The chemical problem at this site was how to cover a mixed surface: two helical stretches and a short loop, where acidic, basic and amide side chains sit beside nonpolar ones and exposed backbone. A binder has to cover the greasy parts without leaving the polar groups it buries short of partners. The target was an HTH MarR-type domain-containing protein from Flavihumibacter, and the binder a 92-residue minibinder.

Target sequence: MSNKTAVQSRLSDVIFYSIDKAIRSYRQYAQKQIRENGFDITIDQWLVLQALVENPGIKQQDLAEMVFKDNASVTRIIDLLVTNGFLERTVHATDRRKTNLTITNKAVNMLESMKPVIAANRRIALKEVSAADIQTVKRVLEQIAENCKR

Starting binder: ESERELVRRFLEELAKIVEEYRDKGDPKAAAKALAKALKEFLKKHPDLSFDLARFLTALTRHYADMLLNGRDIERVIRSIANFARYFKEEAQ

All structures and outcomes here were computed, and none was checked by experiment. The starting model faced the target with its third and fourth helices and the loop between them. Each round was built on the current lead and compared with it, beginning with the starting binder.

## Round 1: position 61

Predicted effect on affinity, Arg61 to Asp: detrimental. Arg61, on the binder's third helix, had rested against target Asn109, and the variant could not be placed reliably on the target. Aspartate is much shorter and reverses the charge, so it may have lost that reach while bringing an acid near target Glu112.

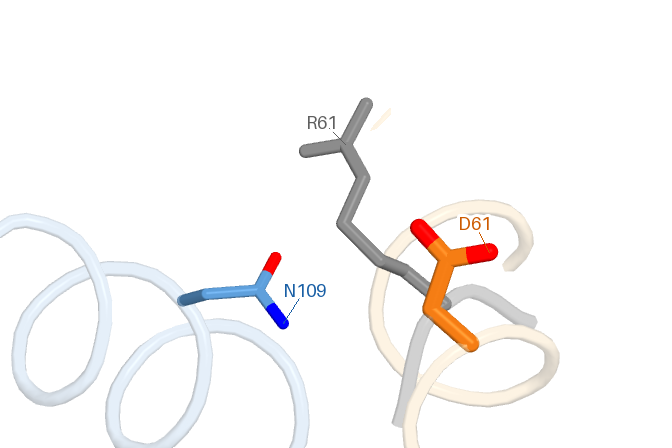
Arg61 to Asp beside target Asn109, with the old side chain gray, the new one orange and target residues blue. In every panel, a dashed line is a polar contact in that particular model; a bond that most other predictions lack is treated as absent in the text.

## Round 2: positions 58 and 66

With Ala58 to Asp and Met66 to Leu, the binder was predicted to hold the target less firmly. On the third helix, Ala58 had nestled against target Asn109 and Glu112, its backbone hydrogen-bonded to Asn109 and Ser113, while Met66 touched target Gly38. No trustworthy complex emerged. A carboxylate pressed against Glu112 was a plausible cause, but the edits were not separated.

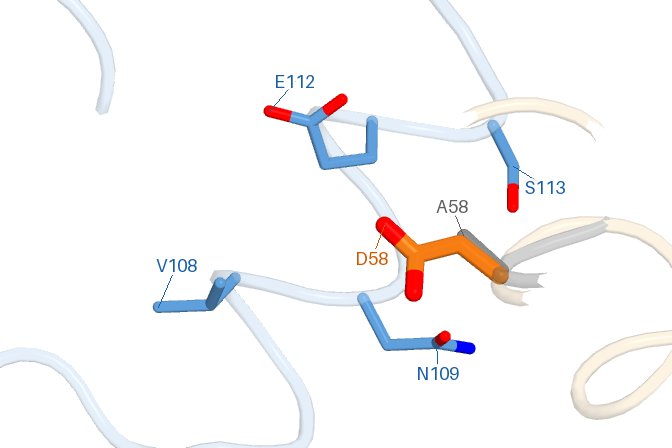
Ala58 to Asp, overlaid on the earlier pose, near target Asn109, Glu112 and Ser113.

## Round 3: position 79

Note on Ser79 to Gln: predicted binding went down. Ser79, on the fourth helix, had sat against target Asn37 and hydrogen-bonded to its backbone. With glutamine the docking became uncertain. An amide can hydrogen-bond too, but this one was probably too long for so close an approach.

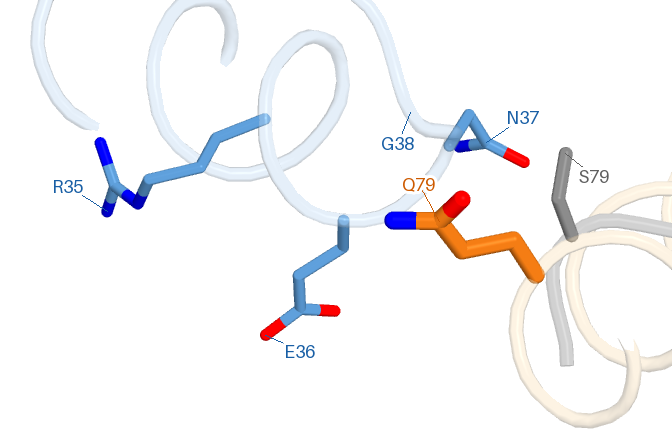
Ser79 to Gln beside target Glu36, Asn37 and Gly38.

## Round 4: positions 62 and 66

The expected effect of His62 to Thr plus Met66 to Ser on affinity was detrimental. These third-helix residues had covered target Phe39 and Gly38, respectively, and the variant had no dependable pose. Both replacements were smaller, which may have left the target's loop uncovered, though neither could be blamed individually.

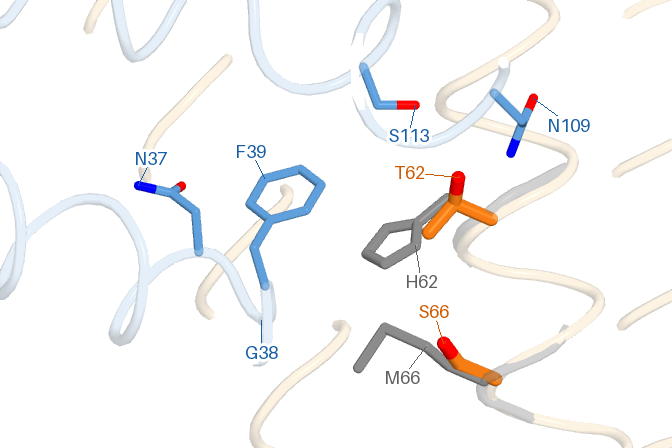
His62 to Thr and Met66 to Ser, overlaid on the earlier pose, near target Gly38 and Phe39.

## Round 5: position 62

With His62 to Gln, the modelled binder held the target less firmly. The histidine had leaned on target Phe39, and without it the model settled on no convincing arrangement. Glutamine offers similar polarity but, like threonine, no ring, which suggested that a flat aromatic surface mattered here.

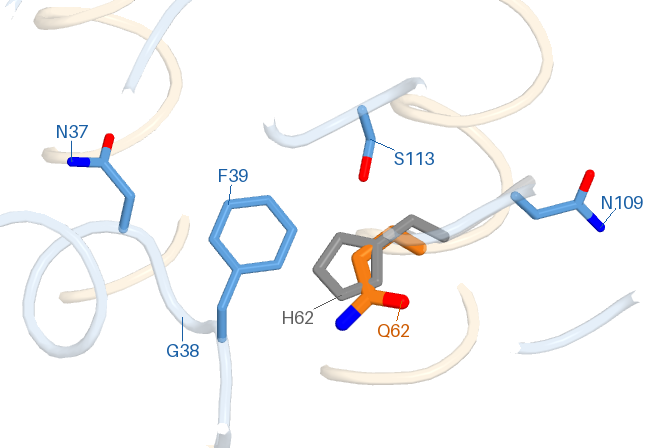
His62 to Gln near target Asn37, Gly38 and Phe39.

## Round 6: position 58

Note on Ala58 to Val: computed binding dropped. Alanine had let the binder's backbone come within hydrogen-bonding distance of target Asn109 and Ser113, whereas valine gave no reliable docking. Since valine is uncharged, its branched bulk was the likely problem, and size could also have contributed with aspartate.

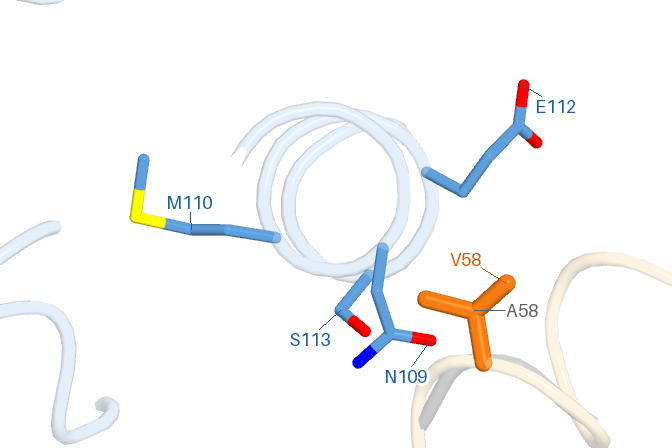
Ala58 to Val, overlaid on the earlier pose, near target Asn109, Glu112 and Ser113.

## Round 7: position 54

Effect on affinity, Arg54 to Lys: none expected. Lysine kept this third-helix position's packing and salt bridge with target Glu112, and the close approach to the like-charged target Lys115 disappeared. Either long, positive side chain apparently served. The lead kept arginine.

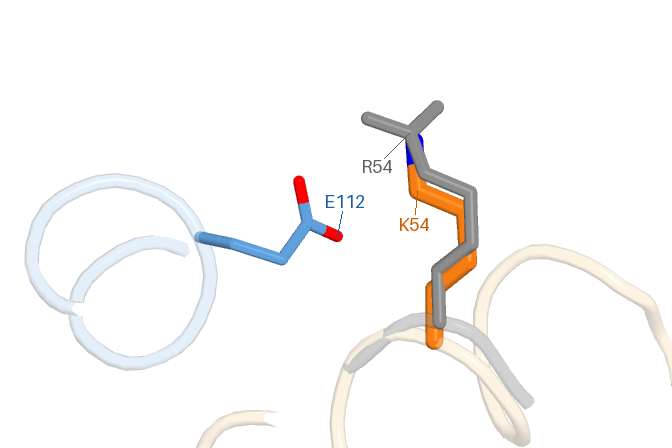
Arg54 to Lys beside target Glu112.

## Round 8: position 82

With Asn82 to Asp, the binder's predicted hold on the target loosened. Asn82, on the fourth helix, had only grazed target Glu36 and Asn37, yet the variant's placement was unreliable. The two side chains are nearly the same shape, so I would suspect repulsion from Glu36 or the loss of the amide's hydrogen-bond donor.

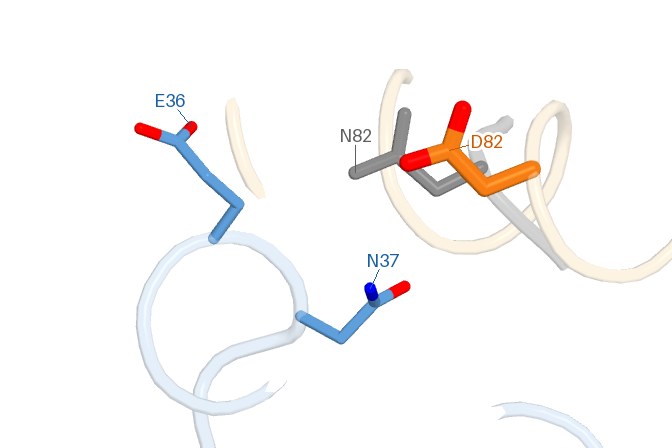
Asn82 to Asp beside target Glu36 and Asn37.

## Round 9: position 71

Note on Arg71 to Gln: predicted binding stayed put. This residue, in the binder's loop, gave up its salt bridge to target Asp40 and merely brushed Gly38, while binder His62 gained packing against Gly38. The bridge may have been worth little, or the new packing may have compensated. The edit was not kept.

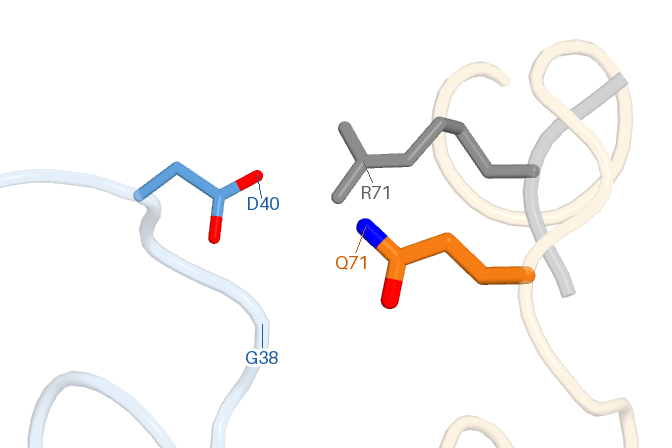
Arg71 to Gln near target Gly38 and Asp40.

## Round 10: position 58

Predicted effect on affinity, Ala58 to His: detrimental. A ring replaced the methyl group tucked against target Asn109 and Glu112, and no credible pose was found. Acidic, branched and aromatic replacements had now all fared badly, pointing to a lack of room.

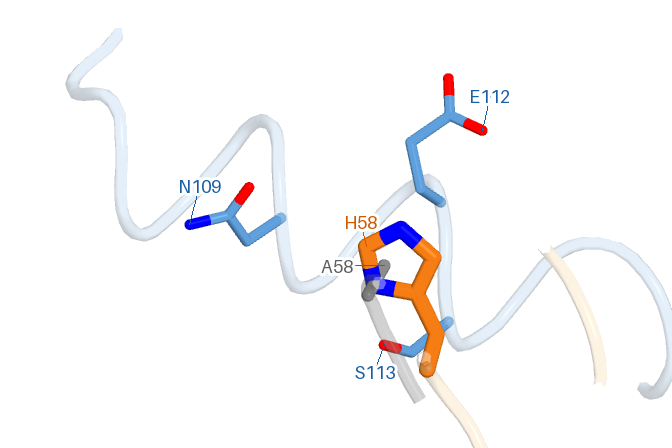
Ala58 to His near target Asn109, Glu112 and Ser113.

## Round 11: positions 58 and 83

With Ala58 to Val and Phe83 to Tyr, the binder was expected to grip the target less firmly. Phe83, on the fourth helix, had lain among target Asn37, Phe39, Pro116 and Val117. The variant could not be docked with confidence, but Val58 alone had already had that effect, so the round said little about tyrosine.

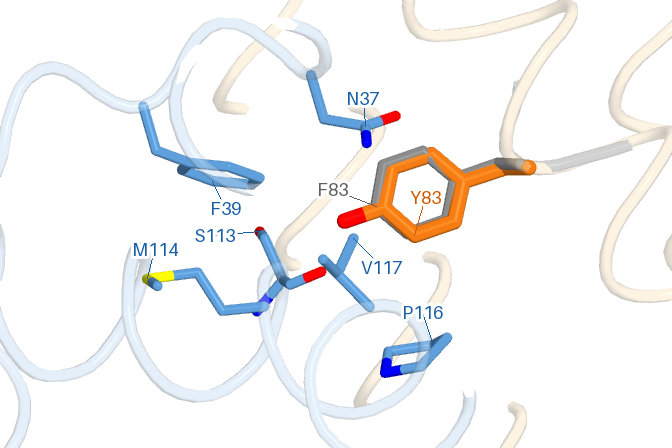
Phe83 to Tyr, overlaid on the earlier pose, among target Asn37, Phe39, Pro116 and Val117.

## Round 12: position 75

Note on Arg75 to Gln: predicted binding went up. Arginine, on the fourth helix, had simply rested on target Gly38, whereas glutamine hydrogen-bonded to the backbone of target Arg35. Binder His62 gained packing on Gly38, and binder Ser79 lost its bond to the target's Asn37 backbone. A shorter, neutral amide seemed well suited to the exposed backbone where that target helix ends. This variant became the current lead.

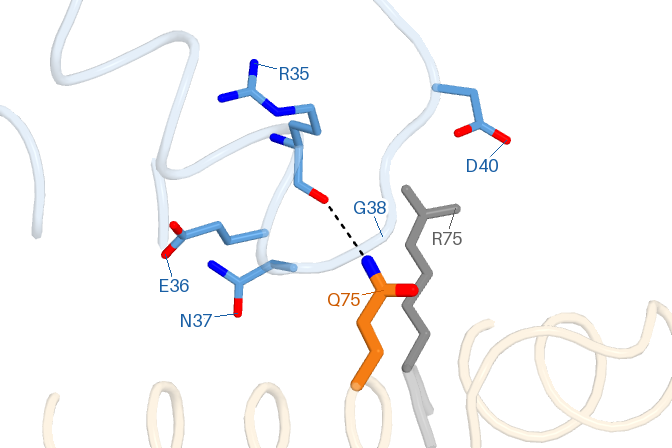
Arg75 to Gln near target Arg35, Glu36, Asn37 and Gly38.

## Round 13: positions 59 and 86

Predicted effect on affinity, Leu59 to Ser with Tyr86 to Met: strongly detrimental. Leu59, on the third helix, had contacted target Ser113, and Tyr86, on the fourth, had covered target Pro116 and Ala120. The complex was no longer well defined. Losing a ring against proline could have hurt, as could stripping nonpolar bulk from position 59, and their shares were unknown.

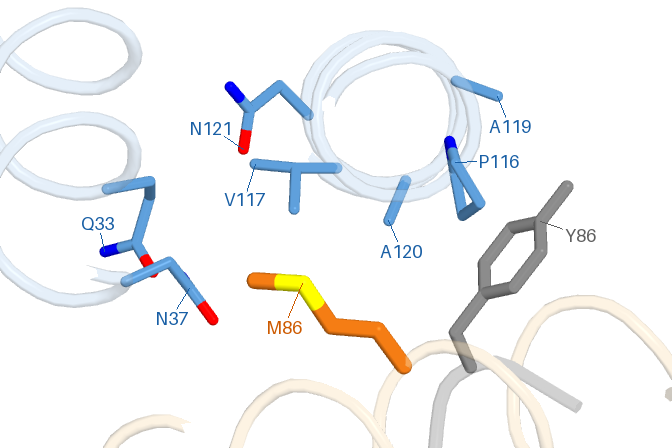
Tyr86 to Met near target Pro116, Val117 and Ala120.

## Round 14: positions 59 and 66

With Leu59 to Phe and Met66 to Tyr, the modelled binder held the target about as firmly. Phe59 bonded through its backbone to target Ser113, replacing leucine's packing, and Tyr66 traded packing on target Gly38 for a hydrogen bond to its backbone.

Nearby, binder Tyr63 bonded to the target's Asn37 backbone, while His62 lost that bond and its Gly38 contact and picked up target Met110. Binder Gln75 lost its bond to target Arg35. Gains and losses appeared to cancel, and neither edit was kept.

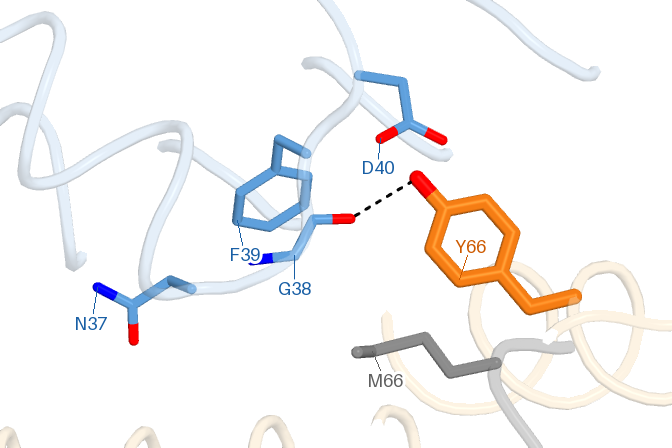
Met66 to Tyr beside target Asn37, Gly38, Phe39 and Asp40.

## Round 15: position 92

Note on Gln92 to Phe: computed binding rose. The binder's C-terminal glutamine had made no consistent contact, but phenylalanine lay against target Arg123. An aromatic ring suits both the aliphatic stem and the flat cationic tip of arginine, so it probably extended the interface. The edit joined Gln75 in the current lead.

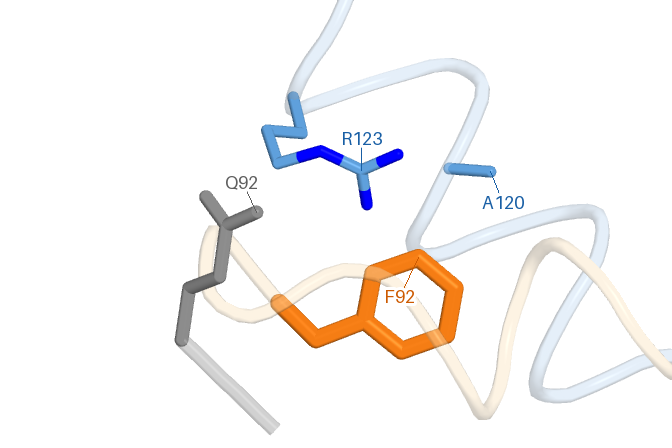
Gln92 to Phe near target Ala120 and Arg123, with the old binder overlaid on the new pose.

## Round 16: positions 71 and 83

The expected effect of Arg71 to Gln plus Phe83 to Val on affinity was severely detrimental. Gln71 lost the salt bridge to target Asp40 and a hydrogen bond to the Gly38 backbone. Val83 retained target Pro116 but no longer reached Asn37, Phe39 or Val117.

Elsewhere, binder Arg54, Phe55 and Tyr86 lost packing on target Glu112, packing on Ser113 and a hydrogen bond to Asn37, respectively. Gln71 alone had been neutral in the starting binder, making the missing ring the likelier cause, although valine was never tested alone.

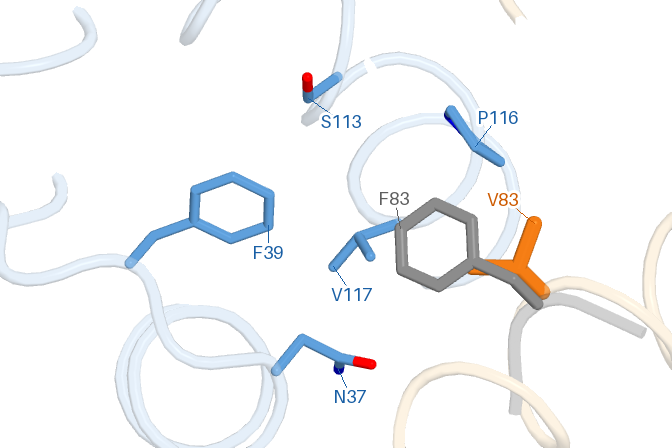
Phe83 to Val among target Asn37, Phe39, Pro116 and Val117.

## Round 17: positions 59 and 83

With Leu59 to Ile and Phe83 to Tyr, the binder was predicted to hold the target more firmly. Ile59 only skimmed target Ser113, where leucine had packed. Tyr83 gave up target Phe39 and Val117, kept Asn37 and Pro116, and hydrogen-bonded to the Ser113 backbone. A hydroxyl anchoring the ring was an appealing explanation, but neither edit was isolated. Both were carried forward.

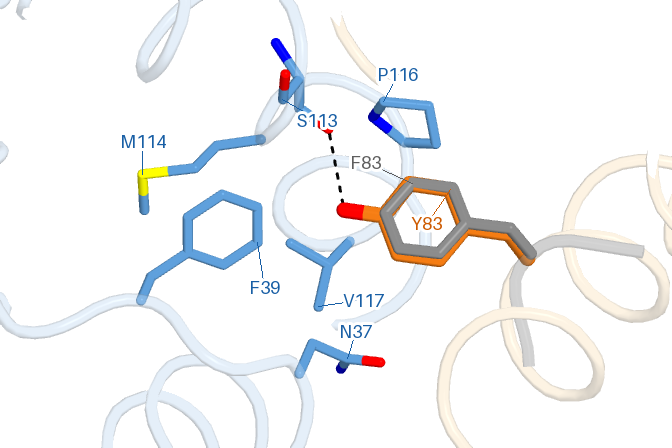
Phe83 to Tyr near target Asn37, Ser113 and Pro116.

## The resulting design

The best design overall combined Leu59 to Ile, Arg75 to Gln, Phe83 to Tyr and Gln92 to Phe. Its interface was modelled with confidence, and its predicted binding was far better than the starting binder's. The contact between binder Phe92 and target Arg123 did not persist in this model, leaving that explanation tentative.

Final binder: ESERELVRRFLEELAKIVEEYRDKGDPKAAAKALAKALKEFLKKHPDLSFDLARFLTAITRHYADMLLNGRDIEQVIRSIANYARYFKEEAF

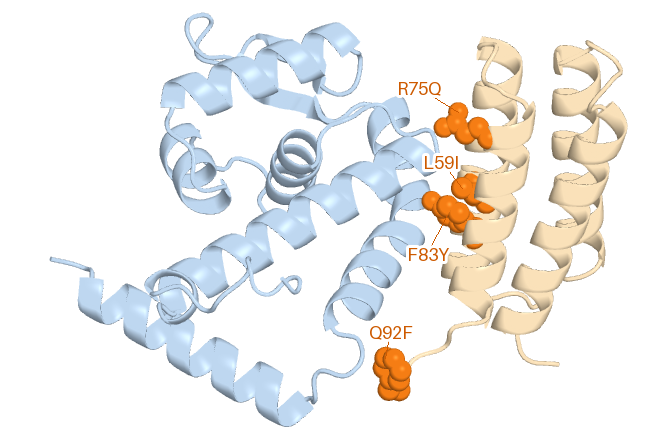
The final complex, with the target pale blue, the binder pale orange and side chains that differ from the start as orange spheres.

## What this target wants

The predictions favored aromatic cover for the target's nonpolar patch around Pro116, supplied by binder Phe55, Tyr83, Tyr86 and Phe87. Against the target's Asn109 to Ser113 stretch, they favored a tiny Ala58, a long Arg61, and arginine or lysine at 54 to pair with Glu112.

Along target Arg35 to Phe39, the preference was for neutral hydrogen-bonding groups of suitable length: binder Gln75, Ser79 and Asn82, plus the ring of His62. Binder positions 59, 66 and 71 looked more forgiving, with 59 accepting several large nonpolar residues, and phenylalanine helped at 92.

The models argued against extra bulk at 58 or 79, acids at 61 or 82, and removing the ring at 62. They also disfavored giving up the rings at 83 or 86, though that evidence came only from paired edits.